# Fitting a nanobody to a basic surface

How does a binder grip a surface where positively charged arginines and lysines lie among aromatic and aliphatic side chains? It must cover the greasy parts without leaving charges buried and unpaired. This site on the ribonuclease P protein component from the Patescibacteria group poses that problem.

Target sequence: MLPKKQRIKKGDFAELIRSGRSFYSPNLTLRAMKDNREVKTKSLMAVVVSKKVATKAVTRNFLKRRLKYALVKKSKELRNGFLIAFWLKKDLSKTKYADFEAEVVALLKQANLLNA

Starting nanobody: QVQLQESGGGLVQAGGSLRLSCTTSGFTLDDAEGSWFRQAPGEEREFVGAIILAVGYTYYADSVKGRFTISRDNAKNTFYLQMNSLKTEDTAVYYCAAATGSGGRVDSPSYYNYWGQGTQVTVSS

The two are predicted to dock like this:
Amino acid sequence: MLPKKQRIKKGDFAELIRSGRSFYSPNLTLRAMKDNREVKTKSLMAVVVSKKVATKAVTRNFLKRRLKYALVKKSKELRNGFLIAFWLKKDLSKTKYADFEAEVVALLKQANLLNA
Amino acid sequence: QVQLQESGGGLVQAGGSLRLSCTTSGFTLDDAEGSWFRQAPGEEREFVGAIILAVGYTYYADSVKGRFTISRDNAKNTFYLQMNSLKTEDTAVYYCAAATGSGGRVDSPSYYNYWGQGTQVTVSS
Repeated sequence: MLPKKQRIKKGDFAELIRSGRSFYSPNLTLRAMKDNREVKTKSLMAVVVSKKVATKAVTRNFLKRRLKYALVKKSKELRNGFLIAFWLKKDLSKTKYADFEAEVVALLKQANLLNA
Repeated sequence: QVQLQESGGGLVQAGGSLRLSCTTSGFTLDDAEGSWFRQAPGEEREFVGAIILAVGYTYYADSVKGRFTISRDNAKNTFYLQMNSLKTEDTAVYYCAAATGSGGRVDSPSYYNYWGQGTQVTVSS
């Protein structure tokens, strides 16, 4: 579960959509930008699973929890000072967690969001 | 070769509706951002709205928010602008545009690599 301090607020999400950069994998889209506010050092995050990806709410909630869990596992390695959002493009509820996590990590690396 | 082509423009009375189509080729919509811009005579090109084509998330200019809707049909390589409650000030040449994951502002014309030729929309009172 993402801590409250690391959740994107509505206005931040709109700015991320307007000004961010997208990175793509077969099943995920990552969008990120620098957070220009001086008072915040930790990256703010959002996770999106739409009804087009999974029609059942229980499935969407399951997929959201998996994605949030992967992000929490990488939180110590995540660079500070960014706005970050992930979208799931396909229903991955039957995908092994390890393959799912590897795709998340690959996108974070592609976007240069992990500390060396 | 990437190509974009608008269609669906025309004359419509104020308060009416019109749907524009942008048919694309030469790239996959799953890895792209699309947008609509418009230009009235003697004015600069104005942002109307954008869509992250991979996921369908949209962003609109304040002047059209609530009246215009962007959607996509990735199987047809097409994205759309549904324009409702049209006003005479919506009269313009409408352009579709696309970009493939570059950094920058989706509301800036310079963000987009590829442009259609434009289609005229005229809203009469």

All structures and binding outcomes here come from computation, not experiment. Numbering runs sequentially along each chain, not by an antibody scheme. Each trial mutates the best binder so far, the incumbent, which stays unless a replacement is stated.

## CDR2 and its neighbouring loops

Problem 1. Binder A54 rests against target K89, and binder R105 lies near the like-charged target R18. Is this binder improved by A54→Y/R105→L?

Solution. It appears not; predicted binding worsens. No reliable complex emerges, so contacts cannot explain the loss.

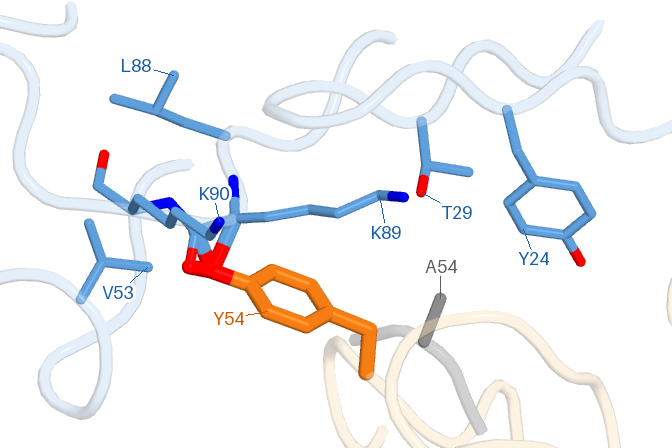
A54→Y near target Y24, T29 and K89, with the old side chain gray, the new one orange and target residues blue. Here and below, any dashes link polar atoms that lie close in one sampled model; only those that persist from model to model count as bonds in the text.

Problem 2. Binder Y59 contacts target I17 and hydrogen-bonds to R18, while G104 in CDR3 grazes target residues 18–20. What is the binding outcome of Y59→E/G104→K?

Solution. A predicted reduction. The binder's placement is uncertain, but losing the tyrosine's packing may contribute.

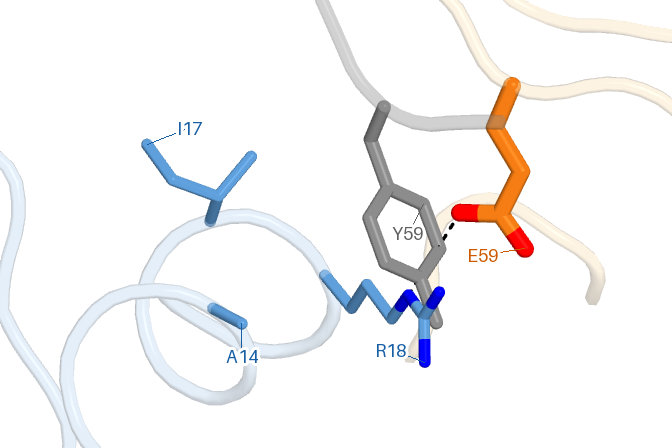
Y59→E beside target A14, I17 and R18.

Problem 3. In CDR1, D31 contacts target Y24 and salt-bridges K89, while A32 skims Y24. Binder Y59 and R105 both neighbour target R18. Would D31→L/A32→G/Y59→R/R105→L make binding worse or better?

Solution. Worse, by prediction, and without a dependable structure. The new arginine might repel target R18, but four mutations share the blame.

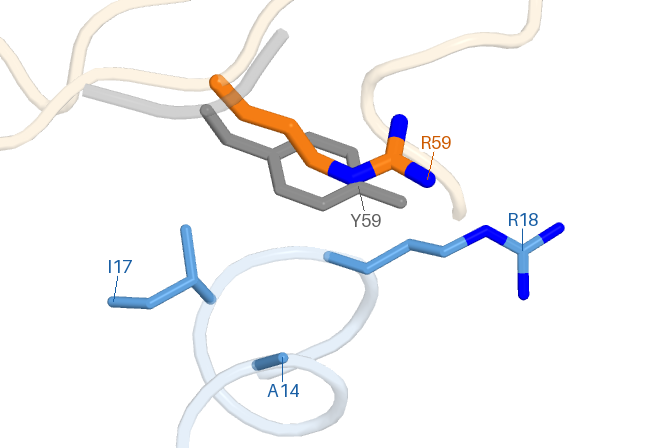
Y59→R beside target A14, I17 and R18.

Problem 4. Binder V55 leans on target W87, and binder S102 brushes target R21. If we swap in V55→A/S102→R, does the binder hold on any differently?

Solution. Not really; the prediction is about the same. A55 still meets target W87, and R102 only skirts target residues 20–22, which may be why little changes.

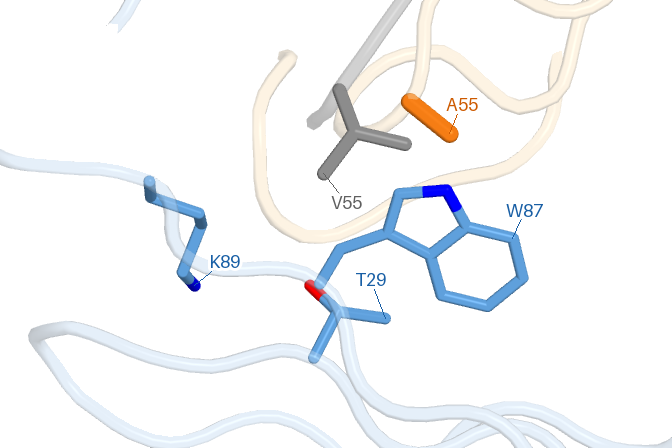
V55→A with target T29, W87 and K89.

Problem 5. Binder A54 and V55 contact target K89 and W87 respectively; binder A32 and S102 lightly touch target Y24 and R21. Would A32→Y/A54→I/V55→M/S102→W be a gain or a loss for binding?

Solution. A large predicted loss. Four larger side chains could crowd the interface, though no trustworthy pose confirms this.

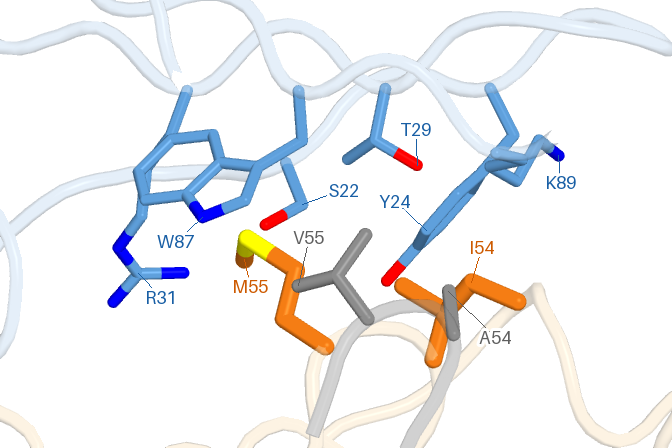
A54→I/V55→M near target Y24, T29, W87 and K89.

Problem 6. Binder A54 touches target K89, and D107 in CDR3 salt-bridges target R18. Is the binder improved by A54→V/D107→Y?

Solution. It appears not; computed binding worsens sharply. The geometry is unresolved, but tyrosine cannot replace the aspartate's charge, a plausible cost.

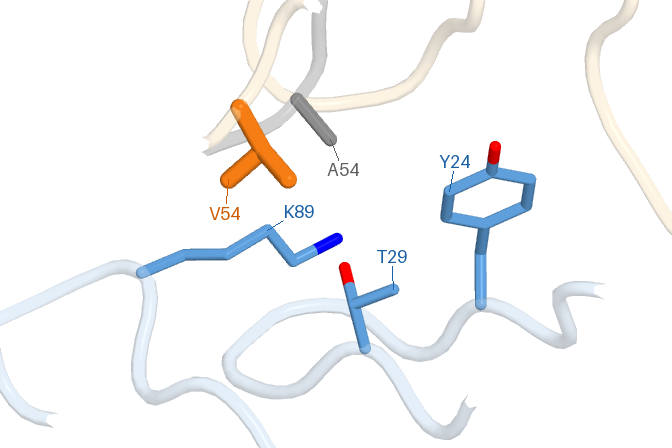
A54→V with target Y24, T29 and K89.

## The target's strands and K89

Problem 7. Binder D31 and A54 contact target K89, binder D31 and A32 neighbour target Y24, and binder Y57 lies against target F13 and I17. What does D31→H/A32→L/A54→D/Y57→W do to binding?

Solution. It brings a predicted improvement, and all four mutations enter the incumbent. H31 keeps contact with target Y24 but gives up the salt bridge; L32 has no steady partner. D54 now pairs with target K89, hydrogen-bonds to T29 and touches Y24, while W57 additionally reaches target V48 and W87. Elsewhere, binder R105 gains a salt bridge to target E15, and binder E33 loses its hydrogen bond to target Y24. A carboxylate serving both a lysine and a hydroxyl probably helps, though this trial does not isolate it.

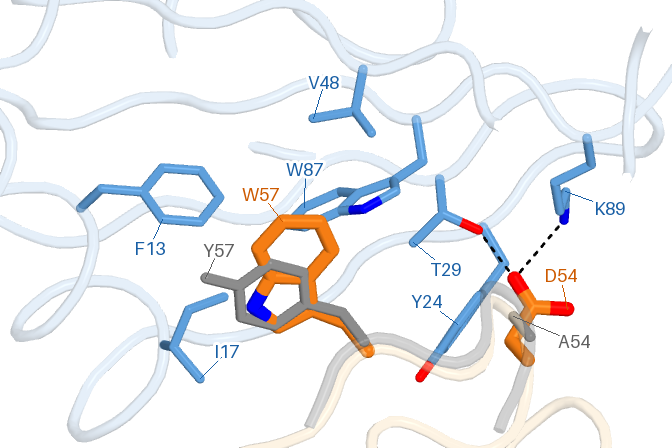
Y57→W/A54→D among target F13, I17, Y24, T29, V48, W87 and K89.

Problem 8. Binder D54 engages target Y24, T29 and K89, while binder G104 grazes target residues 18–20. Would D54→I/G104→R make binding worse or better?

Solution. Far worse, in the model. I54 retains only packing against target K89, and R104 approaches the positive target R21. Lost polar bonds and added repulsion probably both hurt.

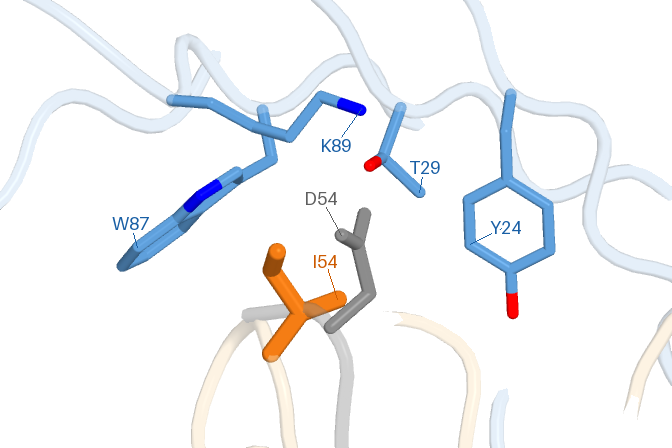
D54→I with target Y24, T29, W87 and K89.

Problem 9. E33 in CDR1 salt-bridges target R31, and binder G104 sits lightly by target S19. With E33→G/G104→Q, does the binder hold on differently?

Solution. Yes, it is predicted to lose much of its hold. No credible pose results; removing the acid that faces target R31 is one likely cause.

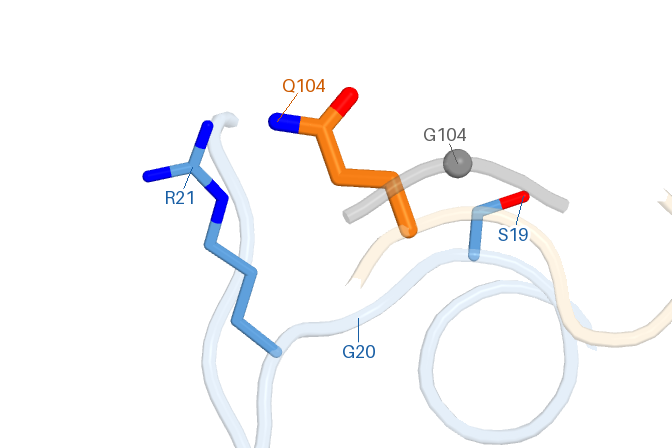
G104→Q beside target S19, G20 and R21.

## Around target W87 and R18

Problem 10. Binder V55 nestles against target T29, W87 and K89; binder Y59 contacts target I17 and R18. Would V55→L/Y59→F be a gain or a loss?

Solution. A large predicted loss, with no reliable structure to inspect. Both swaps look conservative, but leucine branches farther from the backbone, and phenylalanine lacks a hydroxyl to offer target R18. Either could matter.

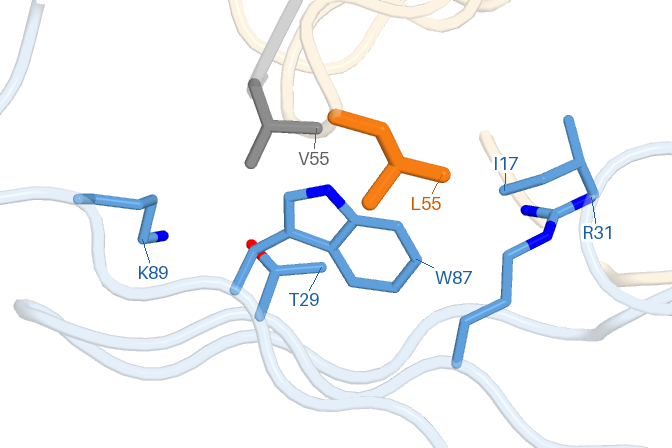
V55→L near target T29, W87 and K89.

Problem 11. Binder V55 touches target T29, W87 and K89, while binder R105 bridges to target E15 and lies against R18. Is the binder improved by V55→E/R105→W?

Solution. It appears not; modelled binding weakens. E55 hydrogen-bonds to target T29, and W105 contacts target R18 and S19. However, binder D54 and Y59 lose their hydrogen bonds, so the new acid may simply displace a useful neighbour from T29.

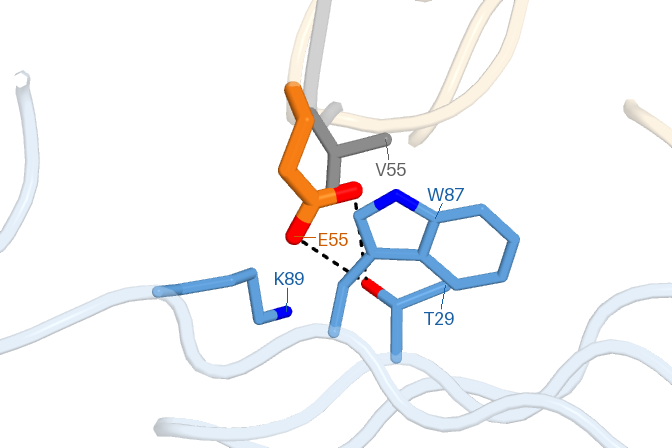
V55→E with target T29, W87 and K89.

Problem 12. Binder V55 and W57 share target W87, and W57 also covers target F13, I17 and V48. What is the binding outcome of V55→Y/W57→P?

Solution. A computed reduction. Y55 trades target T29 for K52, and P57 keeps only target I17 and W87. Tyrosine may fit poorly, or proline may strain CDR2.

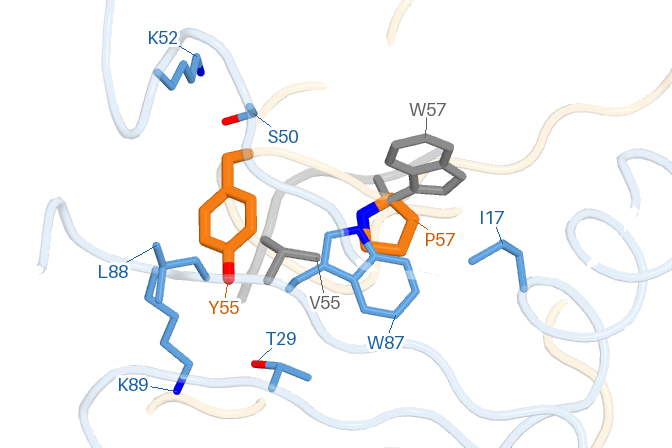
V55→Y/W57→P among target I17, T29, K52, W87 and K89.

Problem 13. Binder H31 touches target Y24, binder D54 bonds to target T29 and K89, and binder V55 and W57 contact target W87. Would H31→D/D54→A/V55→A/W57→Y make binding worse or better?

Solution. Much worse, by prediction. D31 regains its bridge to target K89, and A55 and Y57 still meet target W87, but A54 scarcely reaches its partners. This suggests that the acid serves better at position 54 than at 31.

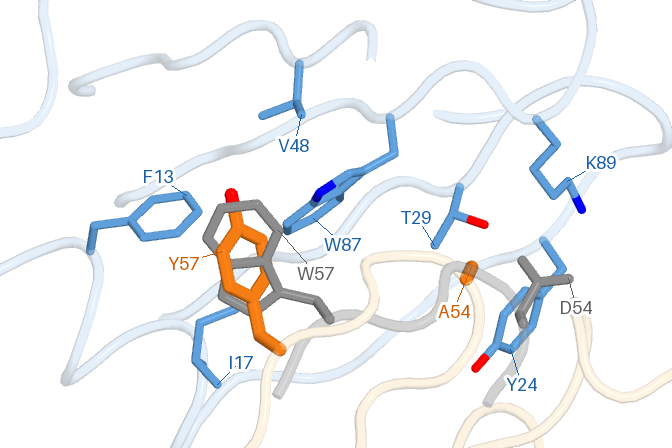
W57→Y/D54→A among target F13, I17, T29, W87 and K89.

Problem 14. Binder H31 rests on target Y24, and binder D54 pairs with target K89. If we swap in H31→L/D54→Q, does the hold change?

Solution. Yes, it is expected to loosen. L31 still touches target Y24, and Q54 hydrogen-bonds to target T29 and W87, but the salt bridge is gone. Neutral hydrogen bonds seem a poor substitute for charge here.

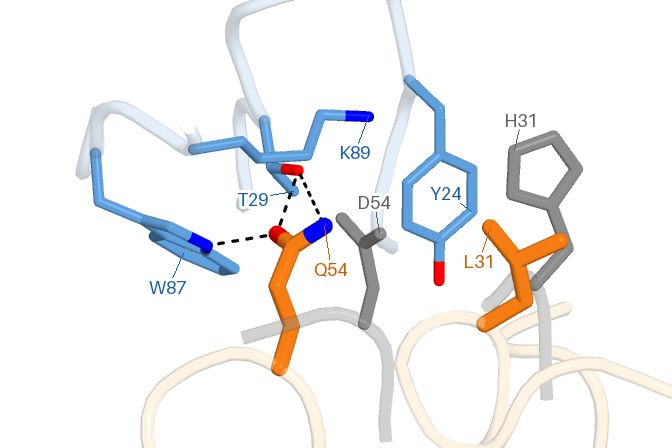
D54→Q/H31→L with target Y24, T29, W87 and K89.

Problem 15. Binder V55 contacts target T29, W87 and K89; binder R105 pairs with target E15 but sits against the positive R18. Would V55→I/R105→P be a gain or a loss?

Solution. A predicted gain, and both mutations join the incumbent. I55 keeps valine's partners, while P105 only brushes target R18 and S19. Binder G104 gains a backbone hydrogen bond to target S19, although binder Y59 loses its bond to target R18. Proline may relieve repulsion and steady CDR3, and isoleucine adds bulk while keeping valine's β-branch; their contributions cannot be separated.

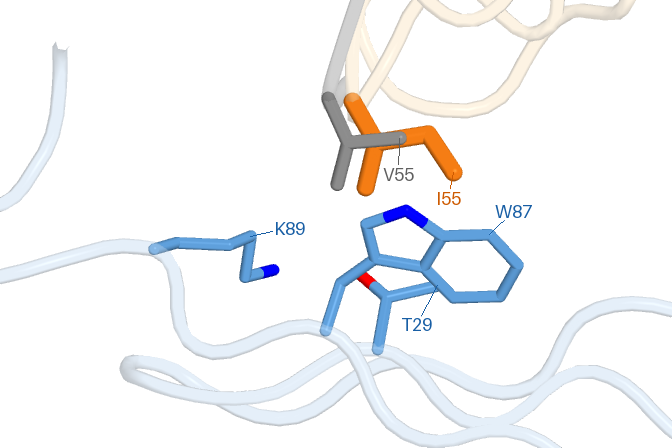
V55→I with target T29, W87 and K89.

Problem 16. L29 in CDR1 has no lasting target contact, while binder W57 covers target F13, I17 and W87. Is the binder improved by L29→I/W57→N?

Solution. It appears so in the prediction, and this becomes the incumbent. I29 also lacks a steady partner. N57 leaves target F13 but keeps I17 and hydrogen-bonds to W87. A well-placed amide may outweigh aromatic bulk, though I29 could act indirectly.

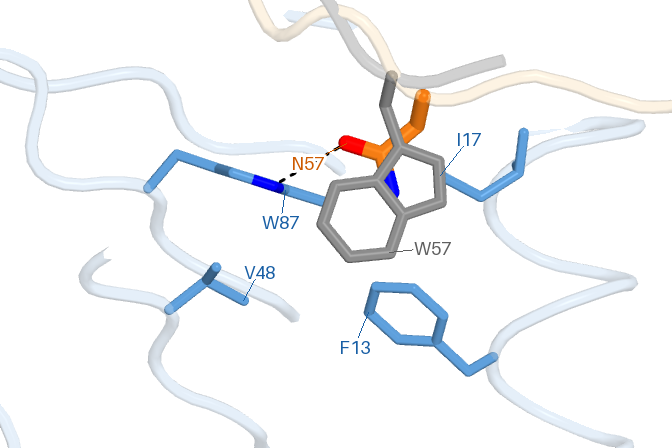
W57→N with target F13, I17, V48 and W87.

## The whole interface

The best design comes from trial 16: QVQLQESGGGLVQAGGSLRLSCTTSGFTIDHLEGSWFRQAPGEEREFVGAIILDIGNTYYADSVKGRFTISRDNAKNTFYLQMNSLKTEDTAVYYCAAATGSGGPVDSPSYYNYWGQGTQVTVSS

It carries L29→I/D31→H/A32→L/A54→D/V55→I/Y57→N/R105→P and is predicted to bind far better than the start, with a confidently modelled interface.

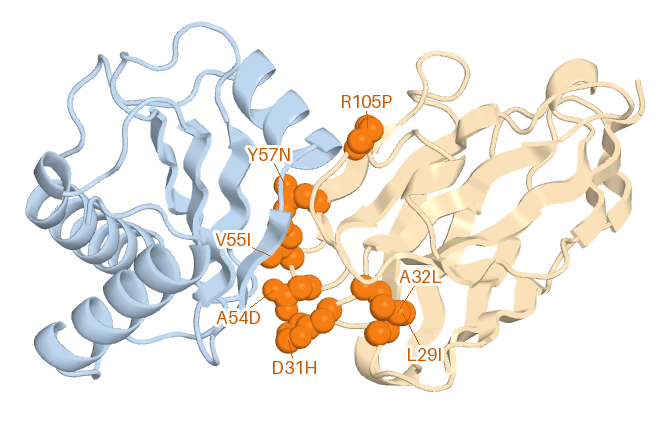
The final complex, with the target pale blue, the binder pale orange and side chains that differ from the start as orange spheres.

The predictions favor acids matched to individual target charges: binder E33 with R31, D54 with K89 and D107 with R18. They also favor binder H31 against target Y24, a β-branched isoleucine at 55 and a hydrogen-bonding asparagine at 57 against target W87, and a retained Y59 against target R18. In CDR3, they favor proline at 105 between G104 and V106, whose backbones bond to target S19 and R18.

The changes to avoid, inferred from mutations tried in combination, are removing those three acids, replacing G104 or Y59, and putting leucine, methionine, glutamate or tyrosine at binder position 55.